# Nanobody mutations at the interface with a DUF3892 domain-containing protein

The target was a DUF3892 domain-containing protein from unclassified Nitrososphaerota.

Target sequence: MGEKWADYLVSAVEYGPGRRIERVMQHEDTGGELGEGTVIDRSTLASNISRGVRYATVFDASSKWRLGEAIRCHRVGSGNAIRTDENRAEYDHLGMLPELK

Starting nanobody, numbered sequentially rather than by an antibody scheme: QVQLQESGGGLVQAGGSLRVSCAASGRTFSIFLMAWFRQAPGKEREFLAAMSKYGLTYYGDSVRGRFTISRDYAKNSVDLQLDGLRPEDTAVYYCAAIRDDLWGVEEEDFDYWGQGTQVTVSS

Co-folded model of the target and the binder:
């Protein structure tokens, strides 16, 4: 069991061609204030997930942060899709995260 | 719209275990963030563990490694397994719920509360 909701929380995403994730803004889940994040690319995110690093989405909603869903990496054909747990997409889909700025 | 009922409390010797359950009625627990708190006499209510509606878990520091939160879909309940109990774990254990998933959830954010179940740990 994790000591926090996740190891990292993702607050924003940049999609490229074909709705493939290019980069995400991740934050270490400290259980306190959501601090400055770090931008990582898709290959790093996929590698972290495959190594058991726990990821979830988080949303800024009217001065509060709301916990989203776990992010998983699912095999799709010969490749993968990085998506939230309740999402059934066969492509990258992190829900309604804002665009990475 | 949801009623919460705790059960499973009782008297146990130090080092023992108990399982407390929080049954939800009126609504499925899967639309709520559910949490366990406890309150000893004369003390402030203390956060123990929470489970998001998506199954993510979060534990308070004082109980990490000793308590485990889980869901029981057949009973529509969120349970807390209490292991390695000590006399200082003696308290009334409360279940709470909110129909939202707050990352930085605080006690005052919870809308629904059970009546509590007493856990007493003797030395």
């Amino acid at each position: 069991m994790g000591e926090k909701w996740a190891d990292y929380l993702v607050s924003a995403v940049e999609y490229g061609p074909g709705r493939r994730i290019e980069r995400v803004m991740q934050h270490e889940d400290t259980g306190g204030e959501l601090g400055e994040g770090t931008v990582i690319d898709r290959s790093t995110l996929a590698s972290n997930i495959s190594r058991g690093v726990r990821y979830a989405t988080v949303f800024d909603a009217s001065s509060k942060w709301r916990l989203g869903e776990a992010i998983r990496c699912h095999r799709v054909g010969s490749g993968n899709a990085i998506r939230t747990d309740e999402n059934r997409a066969e492509y990258d889909h992190l829900g309604m995260l804002p665009e990475l700025k | 719209q949801v009623q919460l009922q705790e059960s499973g409390g009782g008297l146990v010797q130090a080092g023992g275990s108990l399982r407390v359950s929080c049954a939800a009625s009126g609504r499925t627990f899967s639309i709520f963030l559910m949490a366990w708190f406890r309150q000893a006499p004369g003390k402030e209510r203390e956060f123990l563990a929470a489970m998001s509606k998506y199954g993510l878990t979060y534990y308070g520091d004082s109980v990490r490694g000793r308590f485990t939160i889980s869901r029981d879909y057949a009973k529509n309940s969120v349970d807390l397994q209490l292991d390695g109990l000590r006399p200082e774990d003696t308290a009334v254990y409360y279940c709470a719920a909110i129909r939202d998933d707050l990352w930085g959830v605080e006690e005052e954010d919870f809308d629904y509360w059970g009546q509590g179940t007493q856990v007493t740990v003797s030395s």

All structures and binding effects described here were predicted by computation, and none was measured.

## The CDR3 loop

The first design carried W103S and was expected to be a much weaker binder than the starting sequence. Binder W103 had rested against target W5, L9, G31 to L34, W65 and L67, and had hydrogen bonded to W5, D29 and the backbone of W65. With serine there, no reliable complex was predicted. So small a side chain probably left empty a site that the indole ring had filled.

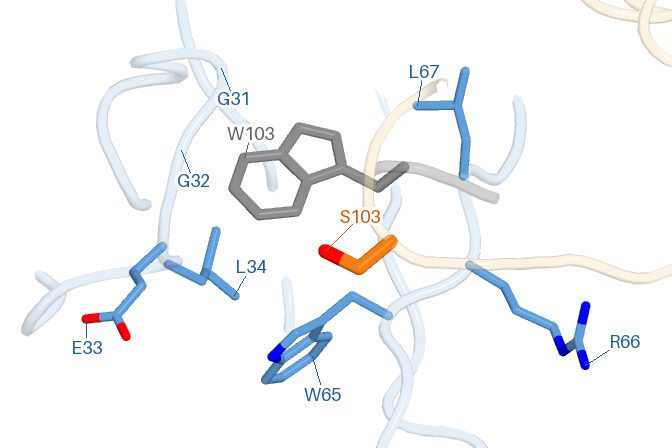
W103S laid onto the parent's pose near target G31 to L34 and W65 to L67, with the old side chain gray, the new one orange and target residues blue. Only one of the repeated predictions is pictured each time, with dashes for its possible hydrogen bonds; only those that persist from model to model count as bonds in the text.

With D101W+L102Q, the modelled interaction became far weaker. Binder D101 had leaned on target L67 and formed a backbone hydrogen bond with it, while binder L102 had touched target K64. The variant could not be placed with confidence. A bulky ring may have disturbed the loop beside the target strand, but the two mutations could not be separated.

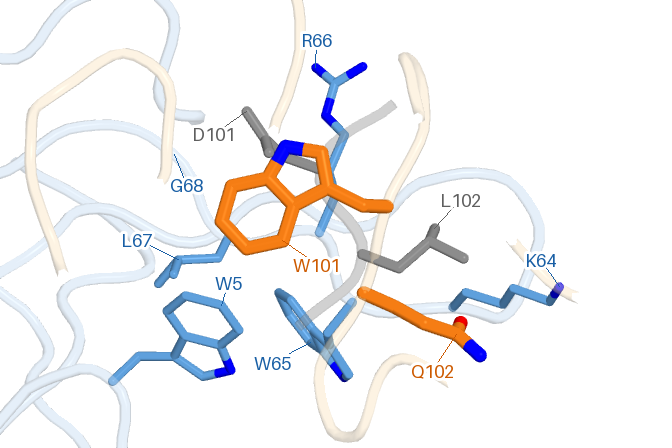
D101W+L102Q beside target W5 and K64 to G68.

D101G alone also came out far behind in the prediction, with no dependable binding mode. Glycine can still make a backbone hydrogen bond, so the result suggested that the aspartate side chain mattered in itself, perhaps by holding CDR3 in a shape that paired with target L67.

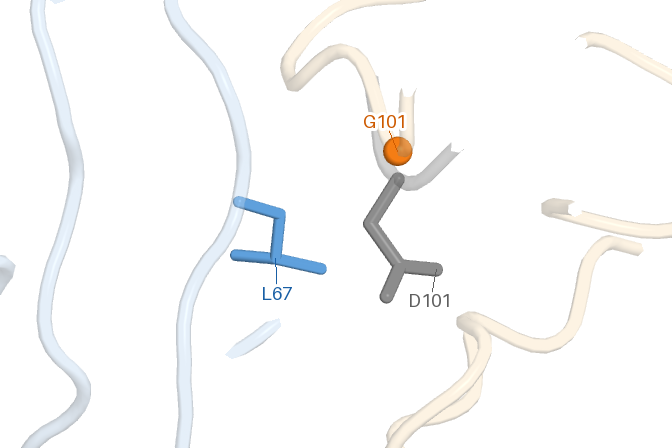
D101G next to target L67.

## CDR2 and CDR3 across the target surface

Y54N+W103R scored about level with the parent sequence, still the starting nanobody, and was not kept. The modelled pose shifted. In CDR2, Y54 had lain against target G68, E69 and E86, whereas N54 hydrogen bonded to target E3. Binder R103 retained the backbone bond to target W65, touched W5, G31 and G32, and formed a salt bridge with D29.

Binder D101 also gained a salt bridge with target R66, while binder L33, A50 and L56 all lost contact with target W5. New polar contacts seemed to have offset the lost hydrophobic ones.

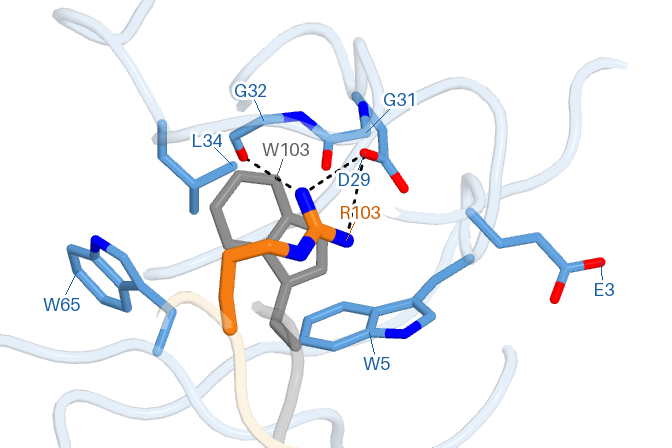
W103R among target E3, W5, D29, G31, G32, L34 and W65.

W103Y+G104L came out ahead in the prediction and became the parent sequence. Like tryptophan, binder Y103 sat against target W5, L9, L34 and W65 and hydrogen bonded to W5, D29 and W65. It added a hydrogen bond to the backbone of target G32, consistent with a site suited to an aromatic ring bearing a polar group.

Binder L104 reached target G32 and E33, where glycine had only grazed W65. Elsewhere, binder R64 bonded to the backbone of target M1, and binder A50 lost contact with W5. This design alone could not show which mutation supplied the gain.

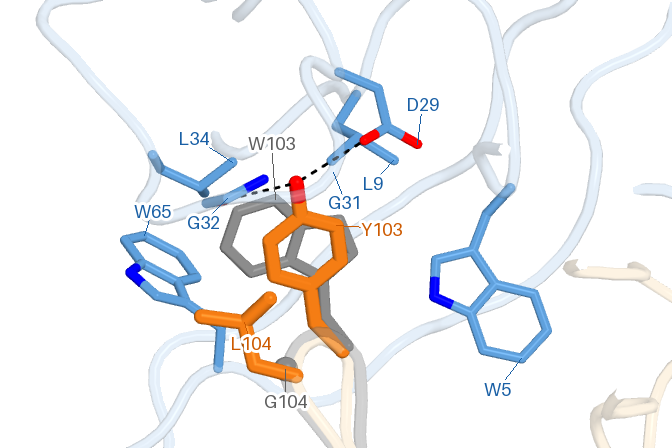
W103Y+G104L with target W5, L9, D29, G31, G32, L34 and W65.

The design with Y54R was expected to be a far weaker binder. The tyrosine had covered target G68, E69 and E86, and although those glutamates might have seemed natural partners for arginine, no convincing complex emerged. The contacts did not explain the loss, but nearby opposite charges were evidently not enough.

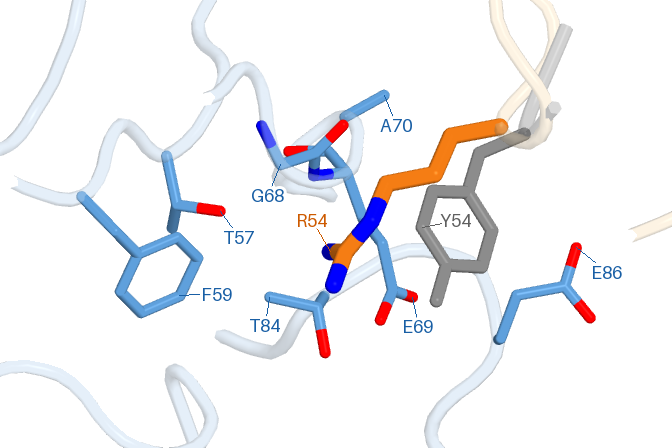
Y54R laid onto the parent's pose near target T57, F59, G68 to A70, T84 and E86.

D100E strengthened the modelled interaction and was carried forward. Binder D100 had both touched target R66 and formed a salt bridge with it, whereas E100 kept the contact without the bridge. The longer acid may have fitted more comfortably beside the arginine, although the contacts themselves offered no reason for the gain.

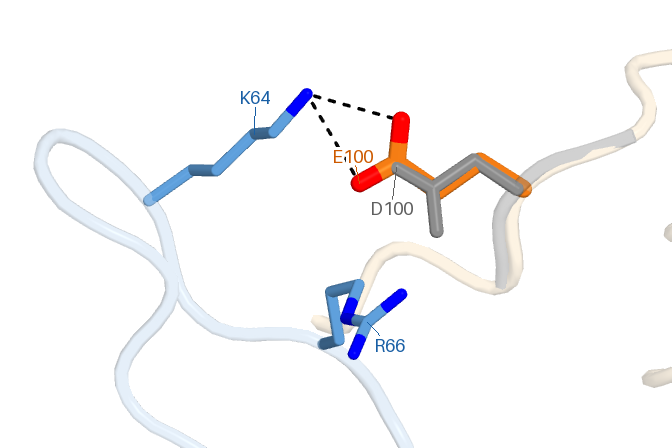
D100E beside target K64 and R66.

S52T+Y103E scored far below the new parent sequence, and its predicted placement was unreliable. Binder S52 had only brushed target W5 and L67, while Y103 had been extensively engaged. Glutamate removed the ring and would have brought a negative charge close to target D29, making it the likelier cause, though S52T was not tested alone.

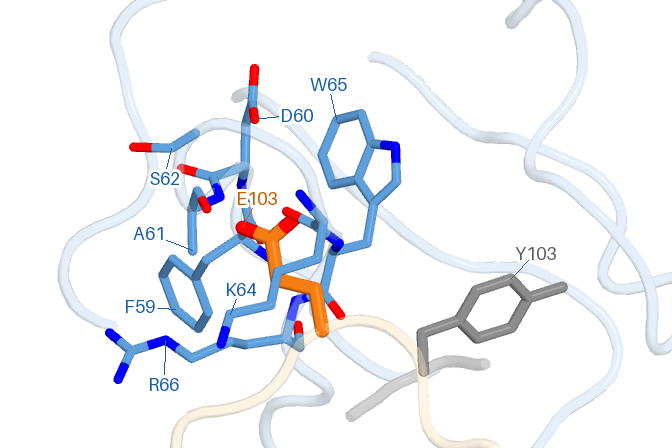
Y103E laid onto the parent's pose, with target F59 to S62 and K64 to R66.

For S52A+Y103T, the modelled interaction was again much weaker, and no trustworthy pose was found. Threonine is uncharged, but it is too short to span the space between target W5, L34 and W65 as tyrosine had. The result resembled that of W103S, although a contribution from losing the hydroxyl of binder S52 could not be excluded.

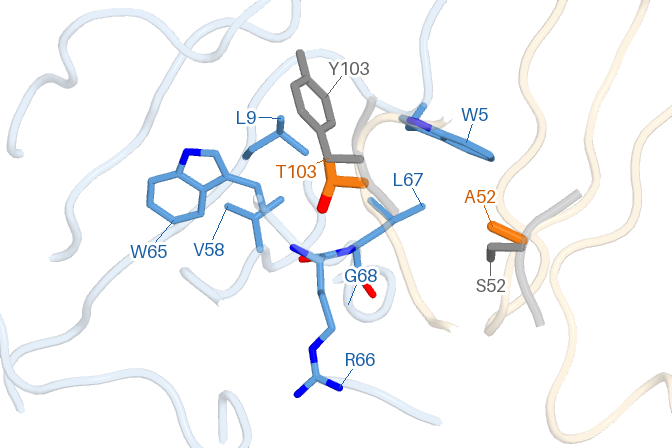
S52A+Y103T laid onto the parent's pose near target W5, L9, V58 and W65 to G68.

## The CDR2 face and the flanks of CDR3

Y54S+Y58K was expected to be a stronger binder and replaced the parent sequence. Binder Y54 had by then been touching only target E69, and serine kept that contact while adding a hydrogen bond to the backbone of G68. Binder K58 lay along target E3, K4 and W5, as the tyrosine had. Its positive charge may have suited E3, although no salt bridge appeared.

Binder A50 and S52 also settled against target W5, while binder L102 drew away from K64. CDR2 may therefore have fitted more closely as a whole, and neither mutation could be credited alone.

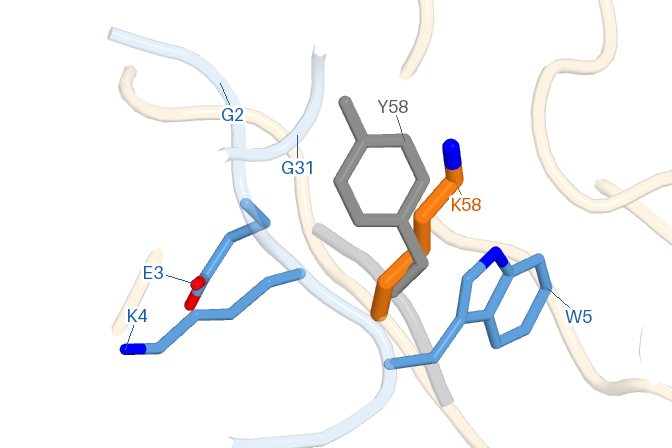
Y58K alongside target G2 to W5 and G31.

S54I+D101P fell behind that parent in the prediction. Binder I54 touched target E69 and E86 but lost the hydrogen bond to G68, and binder S52 lost its hold on W5. Binder P101 preserved the backbone bond to target L67, though it now rested against R66 instead. Either the missing hydroxyl or the replaced aspartate could have accounted for the decline.

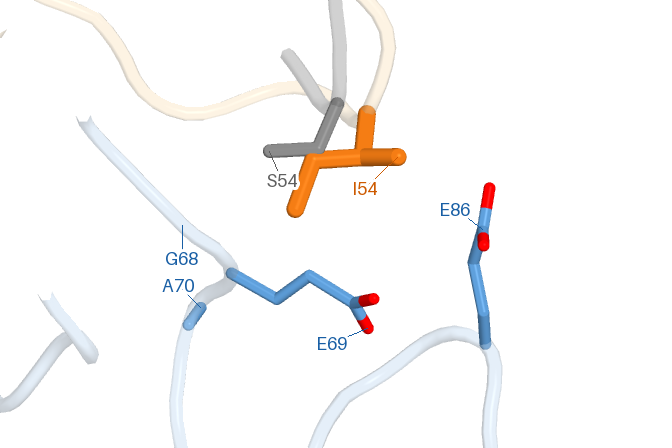
S54I near target G68, E69, A70 and E86.

S52G+Y59E left the modelled interaction essentially unchanged and was not adopted. Binder G52 merely skimmed target W5 and L67, giving up the serine's closer contact with W5. Position 59 remained at the margin of target E3, and binder D61 came near that like-charged residue. Neither replaced side chain appeared essential.

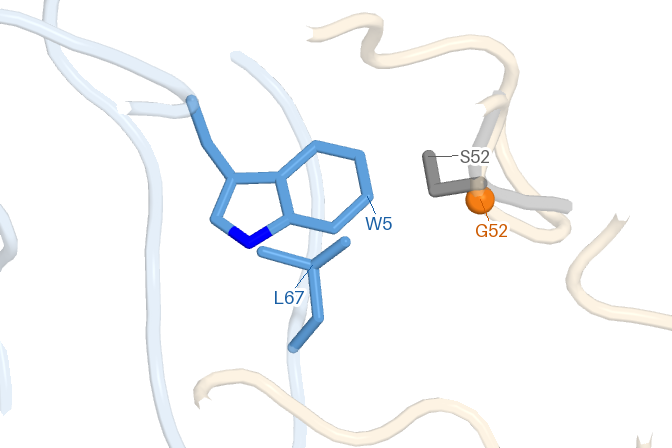
S52G beside target W5 and L67.

Y59H+L102T likewise scored about the same as the parent sequence in the prediction, and the parent was retained. Both binder positions were peripheral before and after, 59 near target E3 and 102 near W65 to L67. Binder V105 gained contact with target W5, and D61 again approached E3. Meanwhile, binder S52 lost contact with W5, L104 with E33, and S54 its bond to G68, which suggested that this hydrogen bond was dispensable.

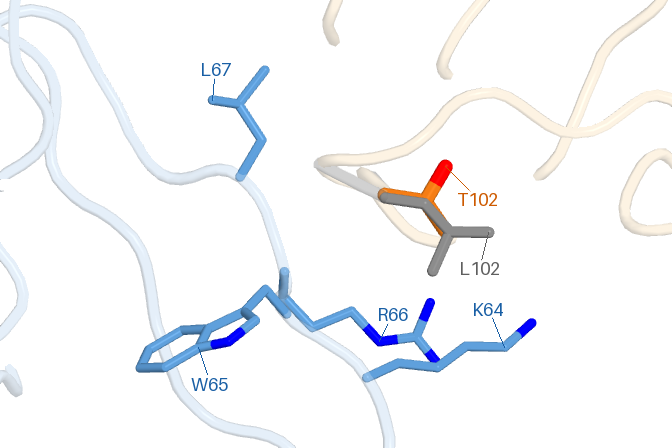
L102T along target K64 to L67.

With S54N, predicted binding held steady, and serine was kept. The asparagine reproduced both the hydrogen bond to the backbone of target G68 and the contact with E69. Either small polar side chain seemed able to serve at this position.

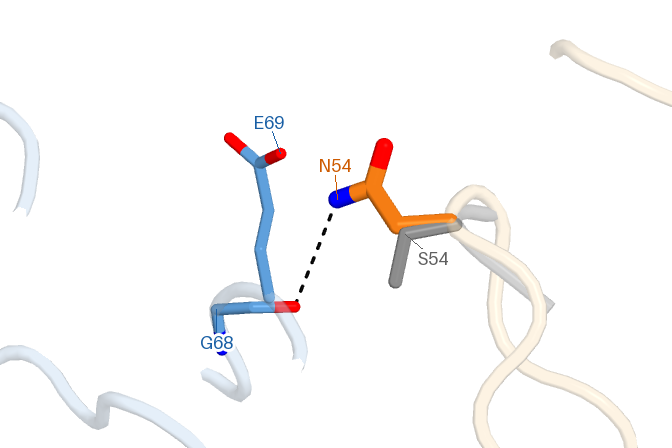
S54N next to target G68 and E69.

Y59E+L104G came out level with the parent sequence in the prediction and was set aside. Binder E59 was again only faintly in contact with target E3. Removing the leucine gave up its contacts with target G32 and E33, but binder Y103 took these over while losing its hydrogen bond to G32, and binder L102 returned to K64. The tolerance of glycine hinted that the earlier gain from W103Y+G104L owed more to the tyrosine.

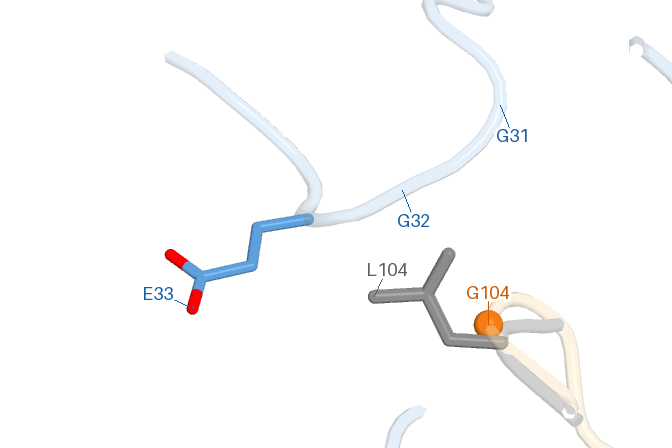
L104G near target G31, G32 and E33.

The S52M+Y103E design was expected to be a much weaker binder, and the prediction did not settle on a credible complex. Methionine might have crowded target W5, which binder S52 now touched. However, this design shared Y103E with an earlier large loss, pointing again to the missing ring and an acid near target D29 without isolating that mutation.

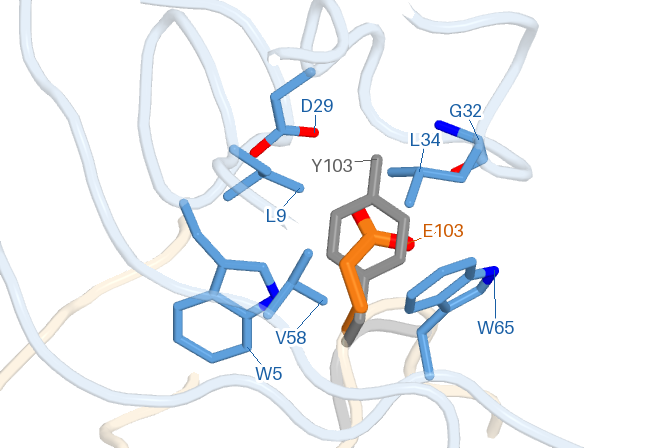
Y103E among target W5, L9, D29, G32, L34, V58 and W65.

L104S made no appreciable difference to the modelled interaction, so leucine stayed. The serine only grazed target G32, where leucine had covered G32 and E33, and binder S52 lost contact with W5. This single mutation supported the view that position 104 did not need a large hydrophobic side chain.

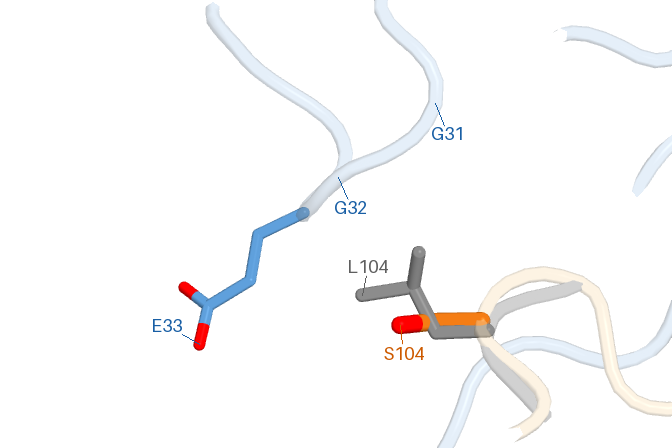
L104S beside target G31, G32 and E33.

Y59F+D101F scored below the parent sequence in the prediction. Binder F59 stayed on the fringe of target E3. Binder F101 kept the backbone hydrogen bond to target L67 but, despite its hydrophobic ring, no longer lay against that residue. Since other changes at position 59 had been tolerated, replacing the aspartate was the more probable cause.

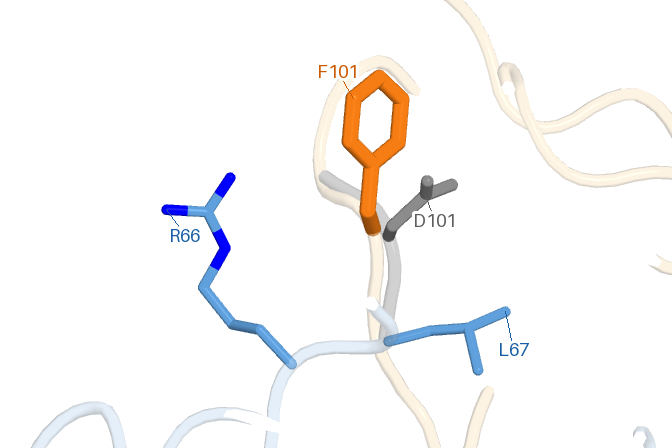
D101F next to target R66 and L67.

The modelled interaction also weakened with S54A+L56A. Binder A54 lost the hydrogen bond to target G68 and scarcely reached E69. Binder L56 had spread across target W5, A56, L67, E69 and A70, whereas alanine touched only W5. Uncovering this largely hydrophobic patch was a plausible cause, although the two mutations were not tested separately.

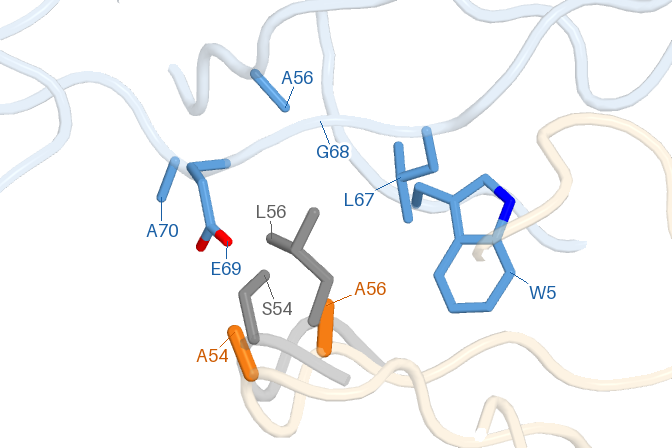
S54A+L56A with target W5, A56 and L67 to A70.

## The complex and the preferences of the target

The best design combined Y54S+Y58K+D100E+W103Y+G104L. It was expected to be a much stronger binder than the starting nanobody, and its interface was predicted with confidence.

Final sequence: QVQLQESGGGLVQAGGSLRVSCAASGRTFSIFLMAWFRQAPGKEREFLAAMSKSGLTKYGDSVRGRFTISRDYAKNSVDLQLDGLRPEDTAVYYCAAIREDLYLVEEEDFDYWGQGTQVTVSS

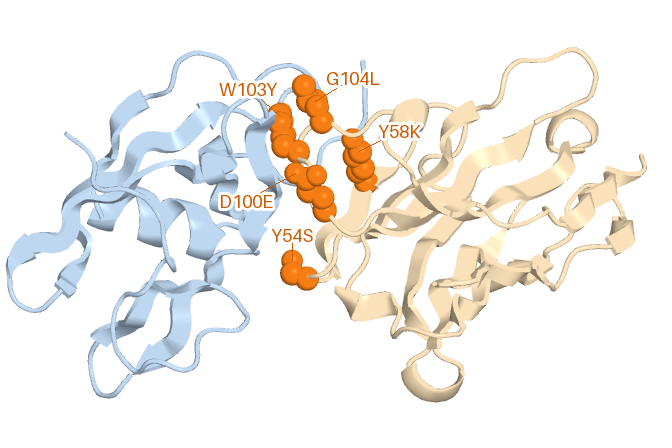
The whole final complex, with the target pale blue, the binder pale orange and the side chains that differ from the start shown as orange spheres.

The predictions favored an interface built around target W5 and the strand from K64 to E69. Binder position 103 was central and was best served by a large aromatic residue able to hydrogen bond, with tyrosine in the best design. Arginine was tolerated once, alongside Y54N and in a shifted pose. At position 101, the predictions favored aspartate, with its backbone paired to target L67. Glutamate was preferred to aspartate at position 100, beside target R66, and binder D109, which was never varied, formed a salt bridge with target K64.

In CDR2, the favored arrangement had a small polar residue, serine or asparagine, at position 54, leucine at 56 over the hydrophobic patch, and lysine at 58 along target E3 to W5. Binder L33, A50 and S52 completed the surface against W5. Positions 59, 102 and 104 accepted varied side chains with little predicted effect, and position 52 accepted glycine.

The predictions argued against short or acidic side chains at position 103, arginine at 54, and shortening the side chains at 54 and 56 together. Every design that replaced binder D101, whether with glycine, proline or an aromatic residue, was also expected to be a weaker binder.